# Reading a nanobody's interface with a DUF968 protein

The target is a DUF968 domain-containing protein from Pseudomonadota, possibly just one domain of it: MTRAEKDYLGRVAAIGCVLCKRLGYGETPAEIHHVREGQGMAQRAENWLAVPLCPEHHRGKTGIHGNRMALKQVKADEVDLLAWTIEELNS

The starting binder is a 123-residue nanobody: EVQVVESGGGLVQPGGSLRLSCAASGFTLTGAYDHVAWYRQAPGNQHERVAIILSQGRTSYPDSVKGRFTISRDNAKNTGYLQMNSLKSEDTAVYYCARVMFDDDTGEVELYWGQGTQVTVSS

This is the structural model for those sequences.
């Protein structure tokens, strides 16, 4: 992992959970989730496709690795999370 | 200097179609690191993202346009496209293209906007 990739991931994590922000829960600490591109390509897990999610929204029951109810509540998919992350980095 | 220019807007009747173009210069789209997004803004409203295509082709659309709008890209021409079919009066807005570029040497991400193109759907 390059220095540029490490710096980018640090800025992404510092945003806090983008899904909590959309749900109105305010600032929450985040861990990194990698958006996957297509079949076969998803195994690369590109750091430029990182999104910041709190543990519940990442690995918890309602999160992206769970039943995805938190995403459904805001009518979003994984690519929307990435779009919001980019918007936050440029705000 | 990076420049982003939208074109293809105009006046169209409900049910009609338009194809918007988003030409960029001053940088080259790369497969892994560049994304194209389209936003729109009607008077009195906030910007709404209506399409995004990732560098490797994955797309997303909000429910309001899903099935009617299609985003695509031609990397050889540094150009993104938005095909808008079955247009409705509520699609009337200024449409903006945003180009996302990652600098993988510095880890910086930059968002470049065009000046917008008007789409008016009126009977």
């Amino acid at each position: 992992m390059t220095r540029a990739e490490k710096d980018y991931l640090g800025r992404v994590a510092a945003i806090g959970c983008v899904l909590c922000k959309r749900l109105g829960y305010g600032e929450t600490p985040a861990e990194i989730h990698h958006v996957r591109e297509g079949q076969g390509m998803a195994q690369r897990a590109e750091n430029w496709l990182a999104v910041p999610l709190c543990p519940e929204h990442h690995r918890g029951k309602t999160g992206i690795h769970g039943n995805r109810m938190a995403l459904k509540q805001v009518k979003a998919d994984e690519v929307d999370l990435l779009a919001w992350t980019i918007e936050e980095l440029n705000s | 200097e990076v420049q982003v220019v939208e074109s293809g807007g105009g006046l169209v009747q409900p049910g009609g179609s338009l194809r918007l173009s988003c030409a960029a210069s001053g940088f080259t789209l790369t497969g892994a690191y560049d994304h194209v997004a389209w936003y729109r803004q009607a008077p009195g409203n906030q910007h709404e993202r209506v399409a995004i295509i990732l560098s490797q082709g994955r797309t997303s659309y909000p429910d309001s346009v899903k099935g009617r709008f299609t985003i695509s890209r031609d990397n050889a021409k540094n150009t993104g496209y938005l095909q808008m079919n079955s247009l409705k009066s509520e699609d009337t807005a200024v449409y903006y293209c945003a180009r996302v570029m990652f600098d993988d040497d510095t880890g910086e991400v930059e968002l470049y906007w065009g000046q917008g193109t008007q789409v008016t759907v009126s009977s």

The site combines a hydrophobic surface (target Tyr8, Trp48, Val79, Leu82 and Ile86) with acidic residues (target Glu37, Asp77, Glu78, Asp80 and Glu87). The binder's CDR2 loop and framework meet the acidic groups, CDR1 rests on target Trp48, and CDR3 reaches across to target Arg11 and Asn90.

Every structure and binding outcome here is computed rather than measured. Numbering is sequential along each chain, and residues are the binder's unless marked as the target's. Each trial modifies the parent sequence, the best design so far.

## The CDR3 rim and the acidic patch

Glu110 in CDR3 grazes target Asn90. Is Glu110Leu a gain, a loss or neutral for binding? Neutral, in the prediction, so the parent sequence stays. Leucine makes no steady target contact, suggesting that this side chain contributes little.

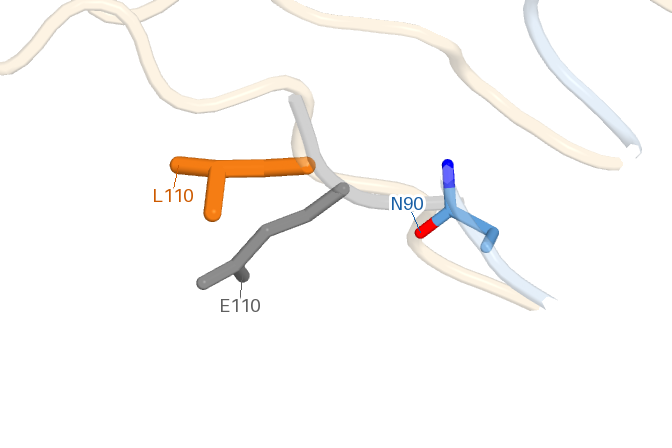
Glu110Leu beside target Asn90, with the old side chain gray, the new one orange and the target blue. Dashes in these pictures mark polar contacts in a single prediction; the text follows the consensus of the predictions, so the two can differ.

Gln56 in CDR2 lies against target Glu37. Does Gln56Asp strengthen binding? No, predicted binding gets far weaker. The variant cannot be placed reliably, but repulsion between neighboring carboxylates is a plausible cause.

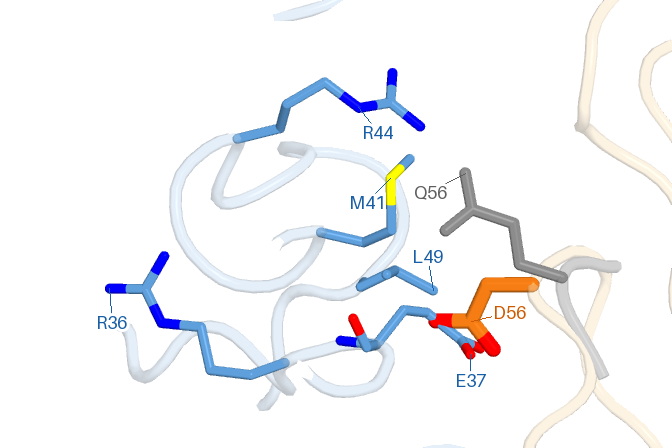
Gln56Asp, overlaid on the parent's pose, with target Arg36, Glu37 and Arg44.

Asp105 in CDR3 brushes target Ala4. Does the Asp105Glu variant bind more or less avidly? Far more avidly, by prediction, and it becomes the parent sequence. The longer side chain still only brushes that alanine, while Gln56 gains a backbone hydrogen bond to target Glu37. The local contacts do not explain so large a change.

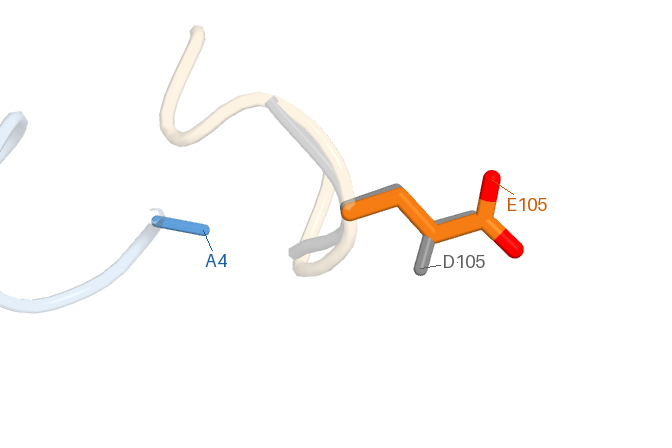
Asp105Glu beside target Ala4.

Ser60 in CDR2 hydrogen-bonds to target Asp77 and Asp80 and touches target Val79. In CDR3, Asp104 rests on target Trp48 and Glu105 skims target Ala4. Are Ser60Val, Asp104Lys and Glu105Trp together a gain, a loss or neutral? A large predicted loss, with no dependable structure. Valine lacks serine's hydrogen-bonding hydroxyl, though any of the three substitutions could be responsible.

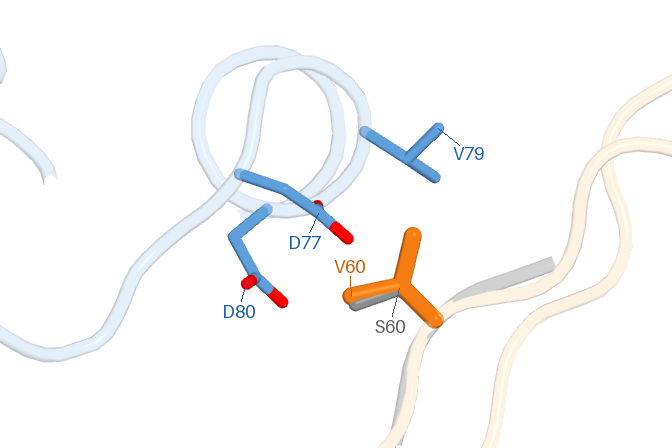
Ser60Val, overlaid on the parent's pose, with target Asp77, Val79 and Asp80.

## The CDR3 tip and the hydrophobic surface

Thr106 in CDR3 just reaches target Ala4. Does Thr106Trp strengthen binding? No, computed binding is much weaker, and the binder's placement becomes uncertain. A bulky indole may not fit beside the target's first helix.

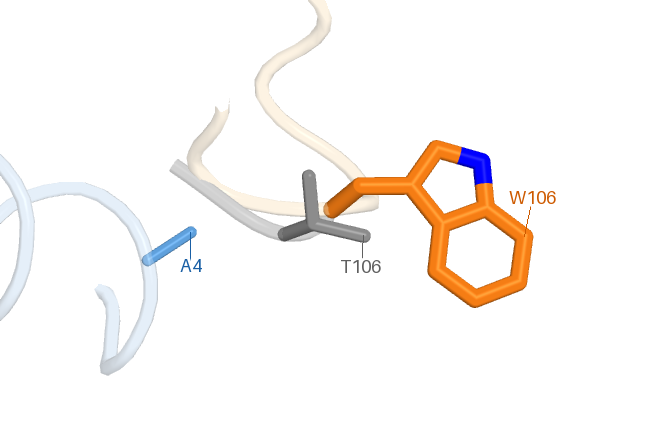
Thr106Trp beside target Ala4.

Next along the loop, Gly107 makes a backbone hydrogen bond to target Arg11. Does Gly107Ser bind more or less avidly? Far less avidly, the prediction says. Serine meets target Ala4 instead, and the binder shifts: Ser60 loses its bond to target Asp77, and Phe102 leaves target Tyr8 and Ile86. Even a small side chain may disturb a turn suited to glycine.

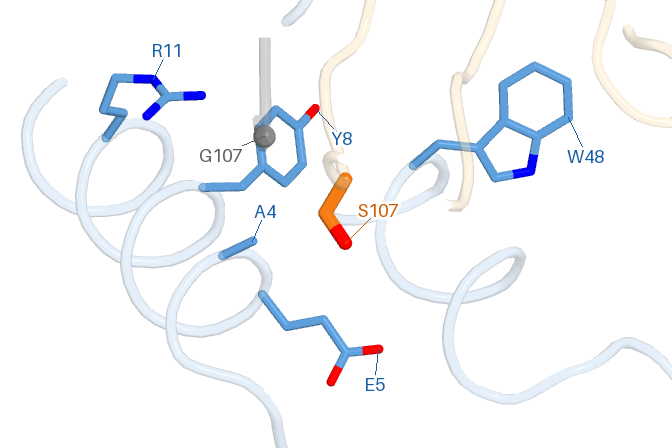
Gly107Ser with target Ala4, Tyr8 and Arg11.

Leu54 in CDR2 nestles against target Glu37, Val79 and Leu82, while Asp104 meets target Trp48 and Glu105 grazes target Ala4. Do Leu54Phe, Asp104Pro and Glu105Gln add up to a gain, a loss or neither? A large computed loss, without a trustworthy pose. Phenylalanine could crowd its niche, or proline could distort CDR3; the trial cannot separate these effects.

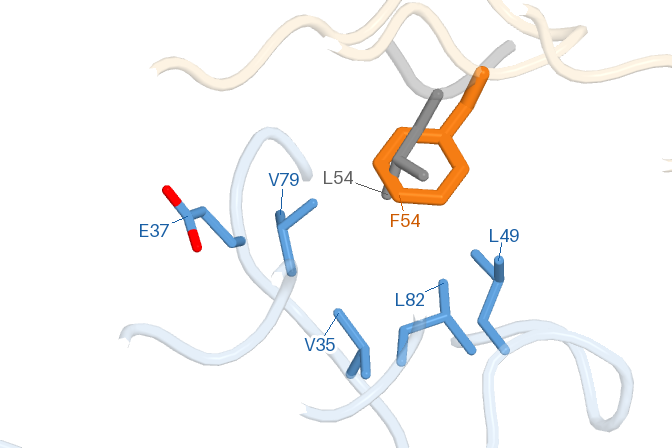
Leu54Phe with target Glu37, Val79 and Leu82.

In CDR3, Phe102 contacts target Tyr8, Trp48 and Ile86, while Gly107 bonds to target Arg11 and Glu108 lightly touches it. Do Phe102Tyr, Gly107Asp and Glu108Asp strengthen binding? No, predicted binding falls sharply, and the complex is poorly defined. Losing glycine is a reasonable suspect, although the added hydroxyl and shortened acid may also matter.

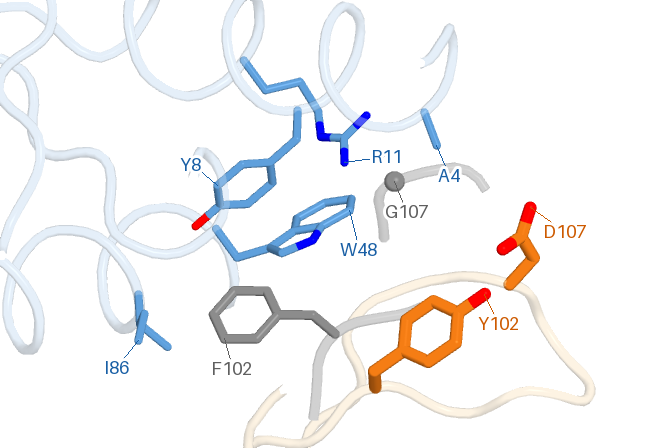
Phe102Tyr and Gly107Asp, overlaid on the parent's pose, with target Tyr8, Arg11, Trp48 and Ile86.

Gly107Phe alone replaces the glycine bonded to target Arg11. Does this variant bind more or less avidly? Much less avidly, as modelled. The ring reaches target Ala4, Glu5, Tyr8 and Asn47, but the arginine bond disappears. Ser55 and Gln56 also lose hydrogen bonds to target Glu37, and Phe102 leaves target Ile86. The new packing apparently cannot repay those losses.

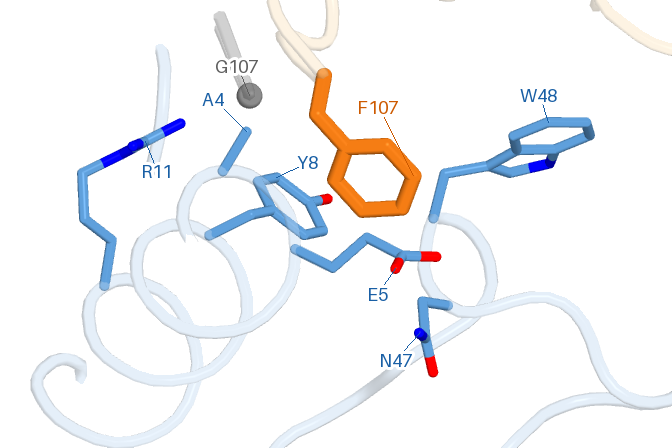
Gly107Phe with target Ala4, Glu5, Tyr8, Arg11 and Asn47.

## CDR2 between target Glu37 and Val79

Leu54 sits against target Glu37, Val79 and Leu82. Is Leu54His a gain, a loss or neutral? A large predicted loss, leaving no reliable structure to inspect. A flat, polar imidazole probably suits the two aliphatic neighbors less well than leucine does.

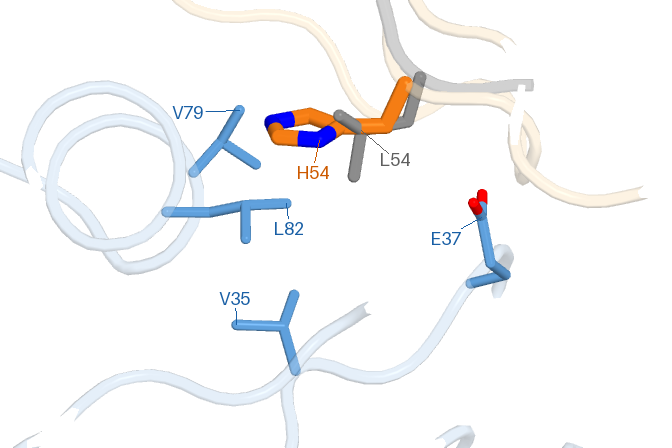
Leu54His, overlaid on the parent's pose, with target Val35, Glu37, Val79 and Leu82.

Arg58 forms a salt bridge with target Glu78, bonds to the backbone of target Arg36 and leans on target Glu37 and Val79. Does Arg58Asn strengthen binding? No, modelled binding gets far weaker. Asparagine manages only a hydrogen bond to the backbone of target Glu37, a residue with which Leu54, Ser55 and Gln56 all lose contacts. Arginine's reach and charge seem to anchor the loop.

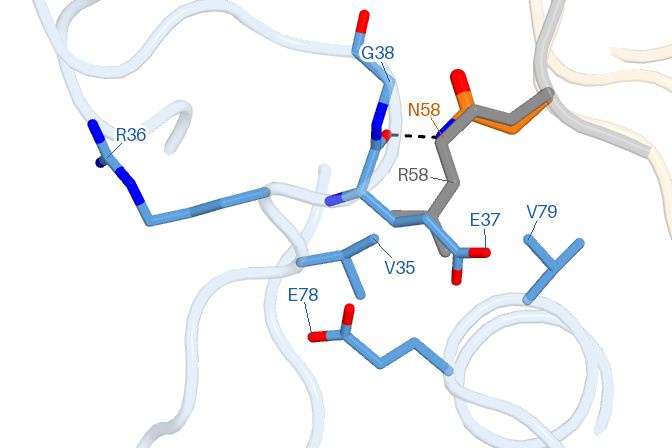
Arg58Asn with target Arg36, Glu37, Glu78 and Val79.

## Around target Ile86, Arg11 and Trp48

Val100 in CDR3 rests on target Ile86. Does Val100Ile bind more or less avidly? More avidly, by prediction, and the substitution joins the parent sequence. Isoleucine keeps the same partner, and its extra carbon may fill the space better while preserving valine's branched shape.

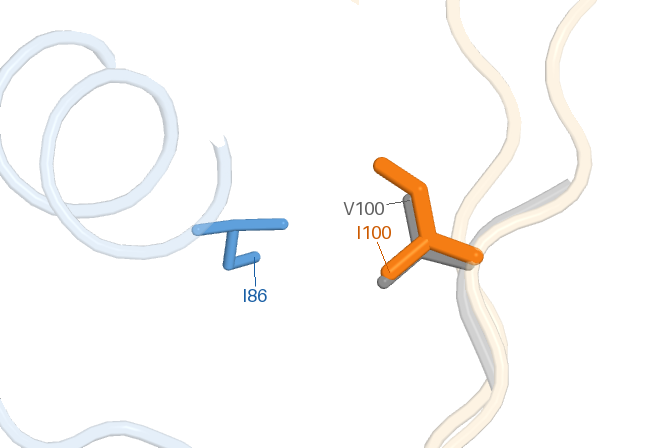
Val100Ile beside target Ile86.

Gly107 still supplies its backbone bond to target Arg11. Is Gly107Leu a gain, a loss or neutral? A large computed loss. Leucine trades that bond for contact with target Ala4 and Glu5, while Phe102 leaves target Tyr8 and Ile86, and Val109 leaves target Leu89. Small, aromatic and aliphatic replacements all appear to unseat CDR3.

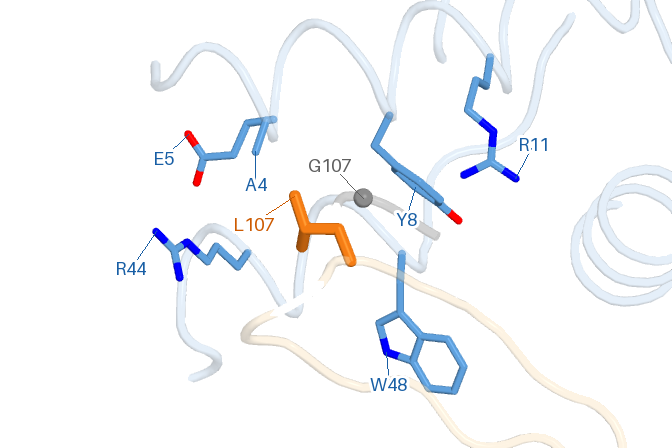
Gly107Leu with target Ala4, Glu5, Tyr8 and Arg11.

Asp103 in CDR3 has only glancing contact with target Trp48. Does Asp103Lys strengthen binding? No, it is predicted to weaken greatly. Lysine finds no steady target partner, although Asp63 gains a salt bridge with target Lys75. The contacts leave this unexplained; perhaps aspartate helps shape the loop.

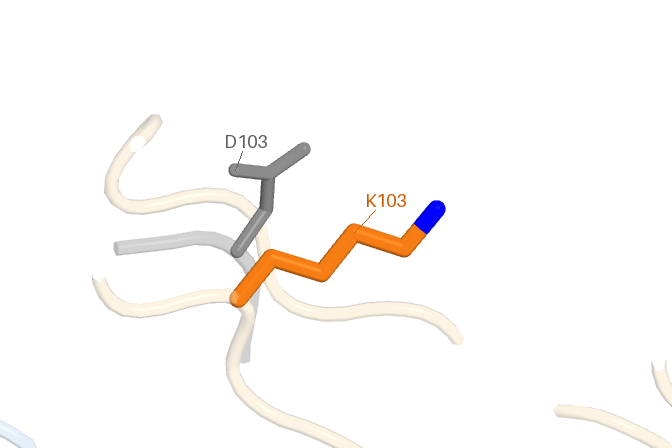
Asp103Lys, with no target residue close enough to draw.

Tyr33 in CDR1 lies on target Trp48, Gln56 touches target Glu37 and makes a backbone bond to it, and Glu108 now forms a salt bridge with target Arg11. With Tyr33Pro, Gln56Lys and Glu108Leu, does the nanobody bind more or less avidly? More avidly, as computed, and all three enter the parent sequence.

Proline stays on target Trp48, joined by Ala32. Lysine keeps glutamine's contacts, leucine lies against target Arg11 in place of the salt bridge, and Ser55 loses a backbone bond to target Glu37. Positive charge near that glutamate may help, consistent with Gln56Asp, but no single substitution can take the credit.

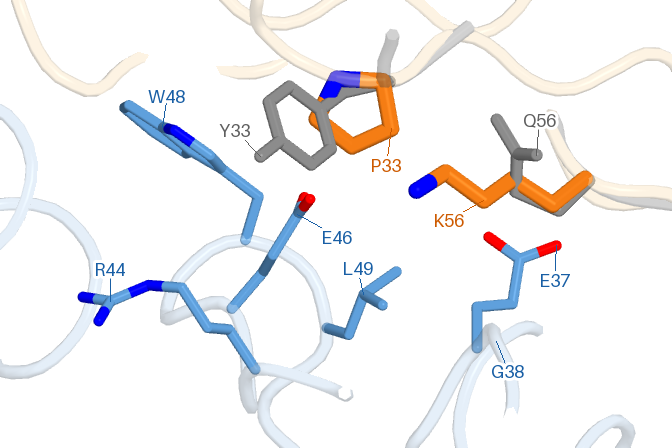
Gln56Lys and Tyr33Pro with target Glu37, Glu46 and Trp48.

## CDR3 along the target's helices

Ile100 contacts target Ile86. Is Ile100Met a gain, a loss or neutral? A predicted loss. Methionine touches target Ala83 and Ile86, Val109 and Leu111 also reach the latter, and Ile52 meets target Val79, but Ala32 leaves target Trp48. Broader contact need not mean a better fit, and flexible methionine may cost more to hold still.

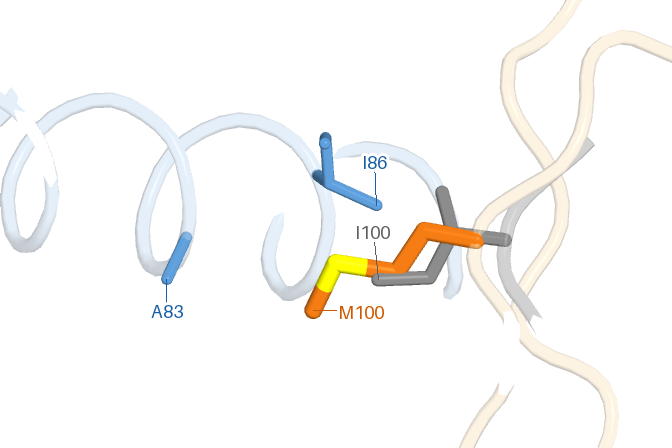
Ile100Met with target Ala83 and Ile86.

Glu110 still skims target Asn90. Does Glu110Leu strengthen binding in this newer parent sequence? No, predicted binding stays about the same, and glutamate is kept. Leucine again has no steady partner, suggesting a peripheral position. Elsewhere, Ser55 regains its backbone bond to target Glu37 and Val109 leaves target Tyr8.

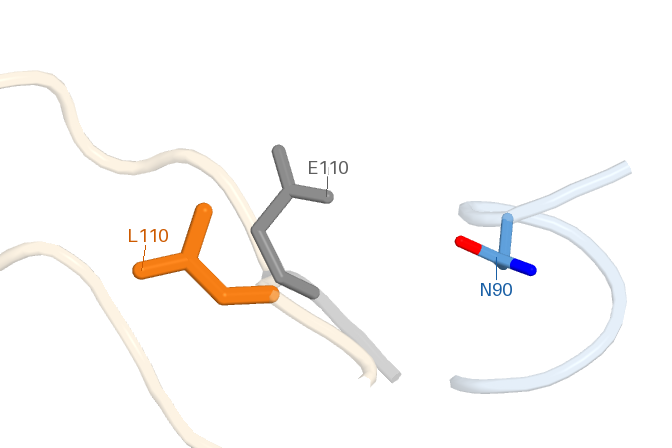
Glu110Leu beside target Asn90.

Glu105 grazes target Ala4, and Glu105Asp restores the starting residue. Does it bind more or less avidly? About equally avidly, by prediction, so glutamate stays. Aspartate makes the same faint contact. Glutamate's earlier advantage may depend on the surrounding sequence, or partly reflect variation in the predictions.

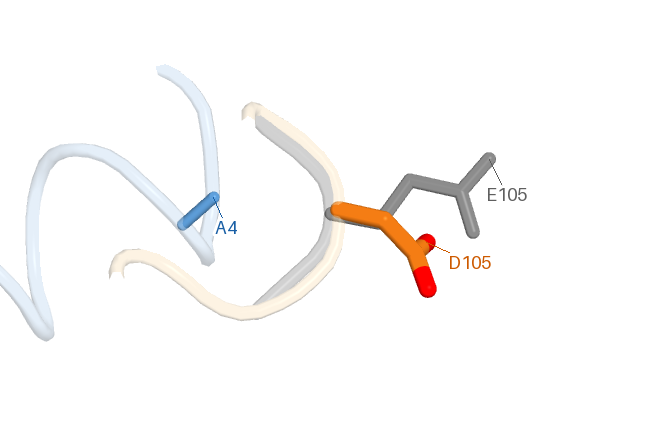
Glu105Asp beside target Ala4.

Ser60 bonds to target Asp77 and Asp80, Gly107 bonds to target Arg11, and Leu111 rests on target Asn90. Are Ser60Ala, Gly107Phe and Leu111Ile a gain, a loss or neutral? A computed loss. Alanine retains only serine's contact with target Val79, phenylalanine spreads over target Ala4, Glu5, Tyr8, Asn47 and Trp48, and isoleucine meets target Ile86 and Asn90. Leu108 leaves target Arg11, and Val109 leaves target Tyr8. Hydrogen bonds lost at positions 60 and 107 may outweigh the added packing, though the effects are entangled.

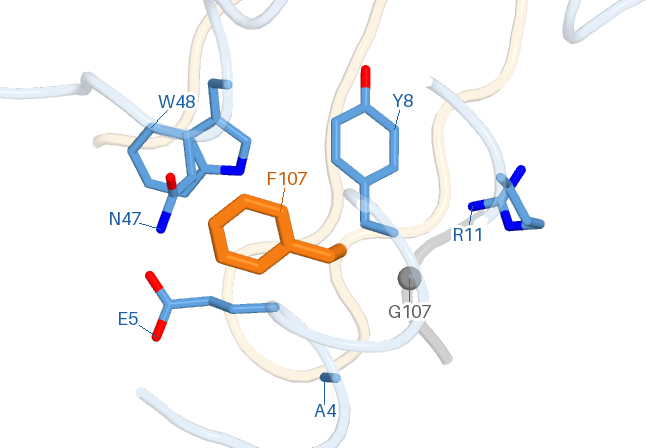
Gly107Phe with target Ala4, Tyr8, Arg11, Asn47 and Trp48.

## The whole interface

The best design carries Tyr33Pro, Gln56Lys, Val100Ile, Asp105Glu and Glu108Leu. Its interface is confidently modelled, and its predicted binding is far better than the start's.

Its sequence is: EVQVVESGGGLVQPGGSLRLSCAASGFTLTGAPDHVAWYRQAPGNQHERVAIILSKGRTSYPDSVKGRFTISRDNAKNTGYLQMNSLKSEDTAVYYCARIMFDDETGLVELYWGQGTQVTVSS

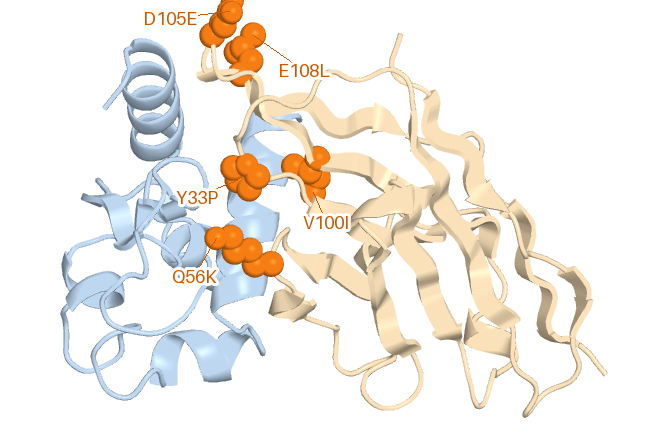
The final complex, with the target pale blue, the binder pale orange and side chains that differ from the start as orange spheres.

Against the target's acidic patch, the predictions favor positive charges and hydrogen-bond donors: Arg58 for target Glu78, Ser60 for target Asp77 and Asp80, and lysine or glutamine at 56 for target Glu37. Framework Tyr39 and Arg49, never varied, engage target Glu87.

On the hydrophobic surface, they favor closely fitting nonpolar side chains: Leu54 on target Val79 and Leu82, Ile100 on target Ile86, and Phe102 on target Tyr8 and Trp48, with Ala32 and Pro33 sharing that tryptophan. Beside target Arg11, they consistently prefer glycine at 107.

They disfavor an acid at 56, histidine at 54, short, neutral asparagine at 58 and methionine at 100. They also penalize lysine at 103 and tryptophan at 106, so a position that makes little contact with the target is not necessarily free to change.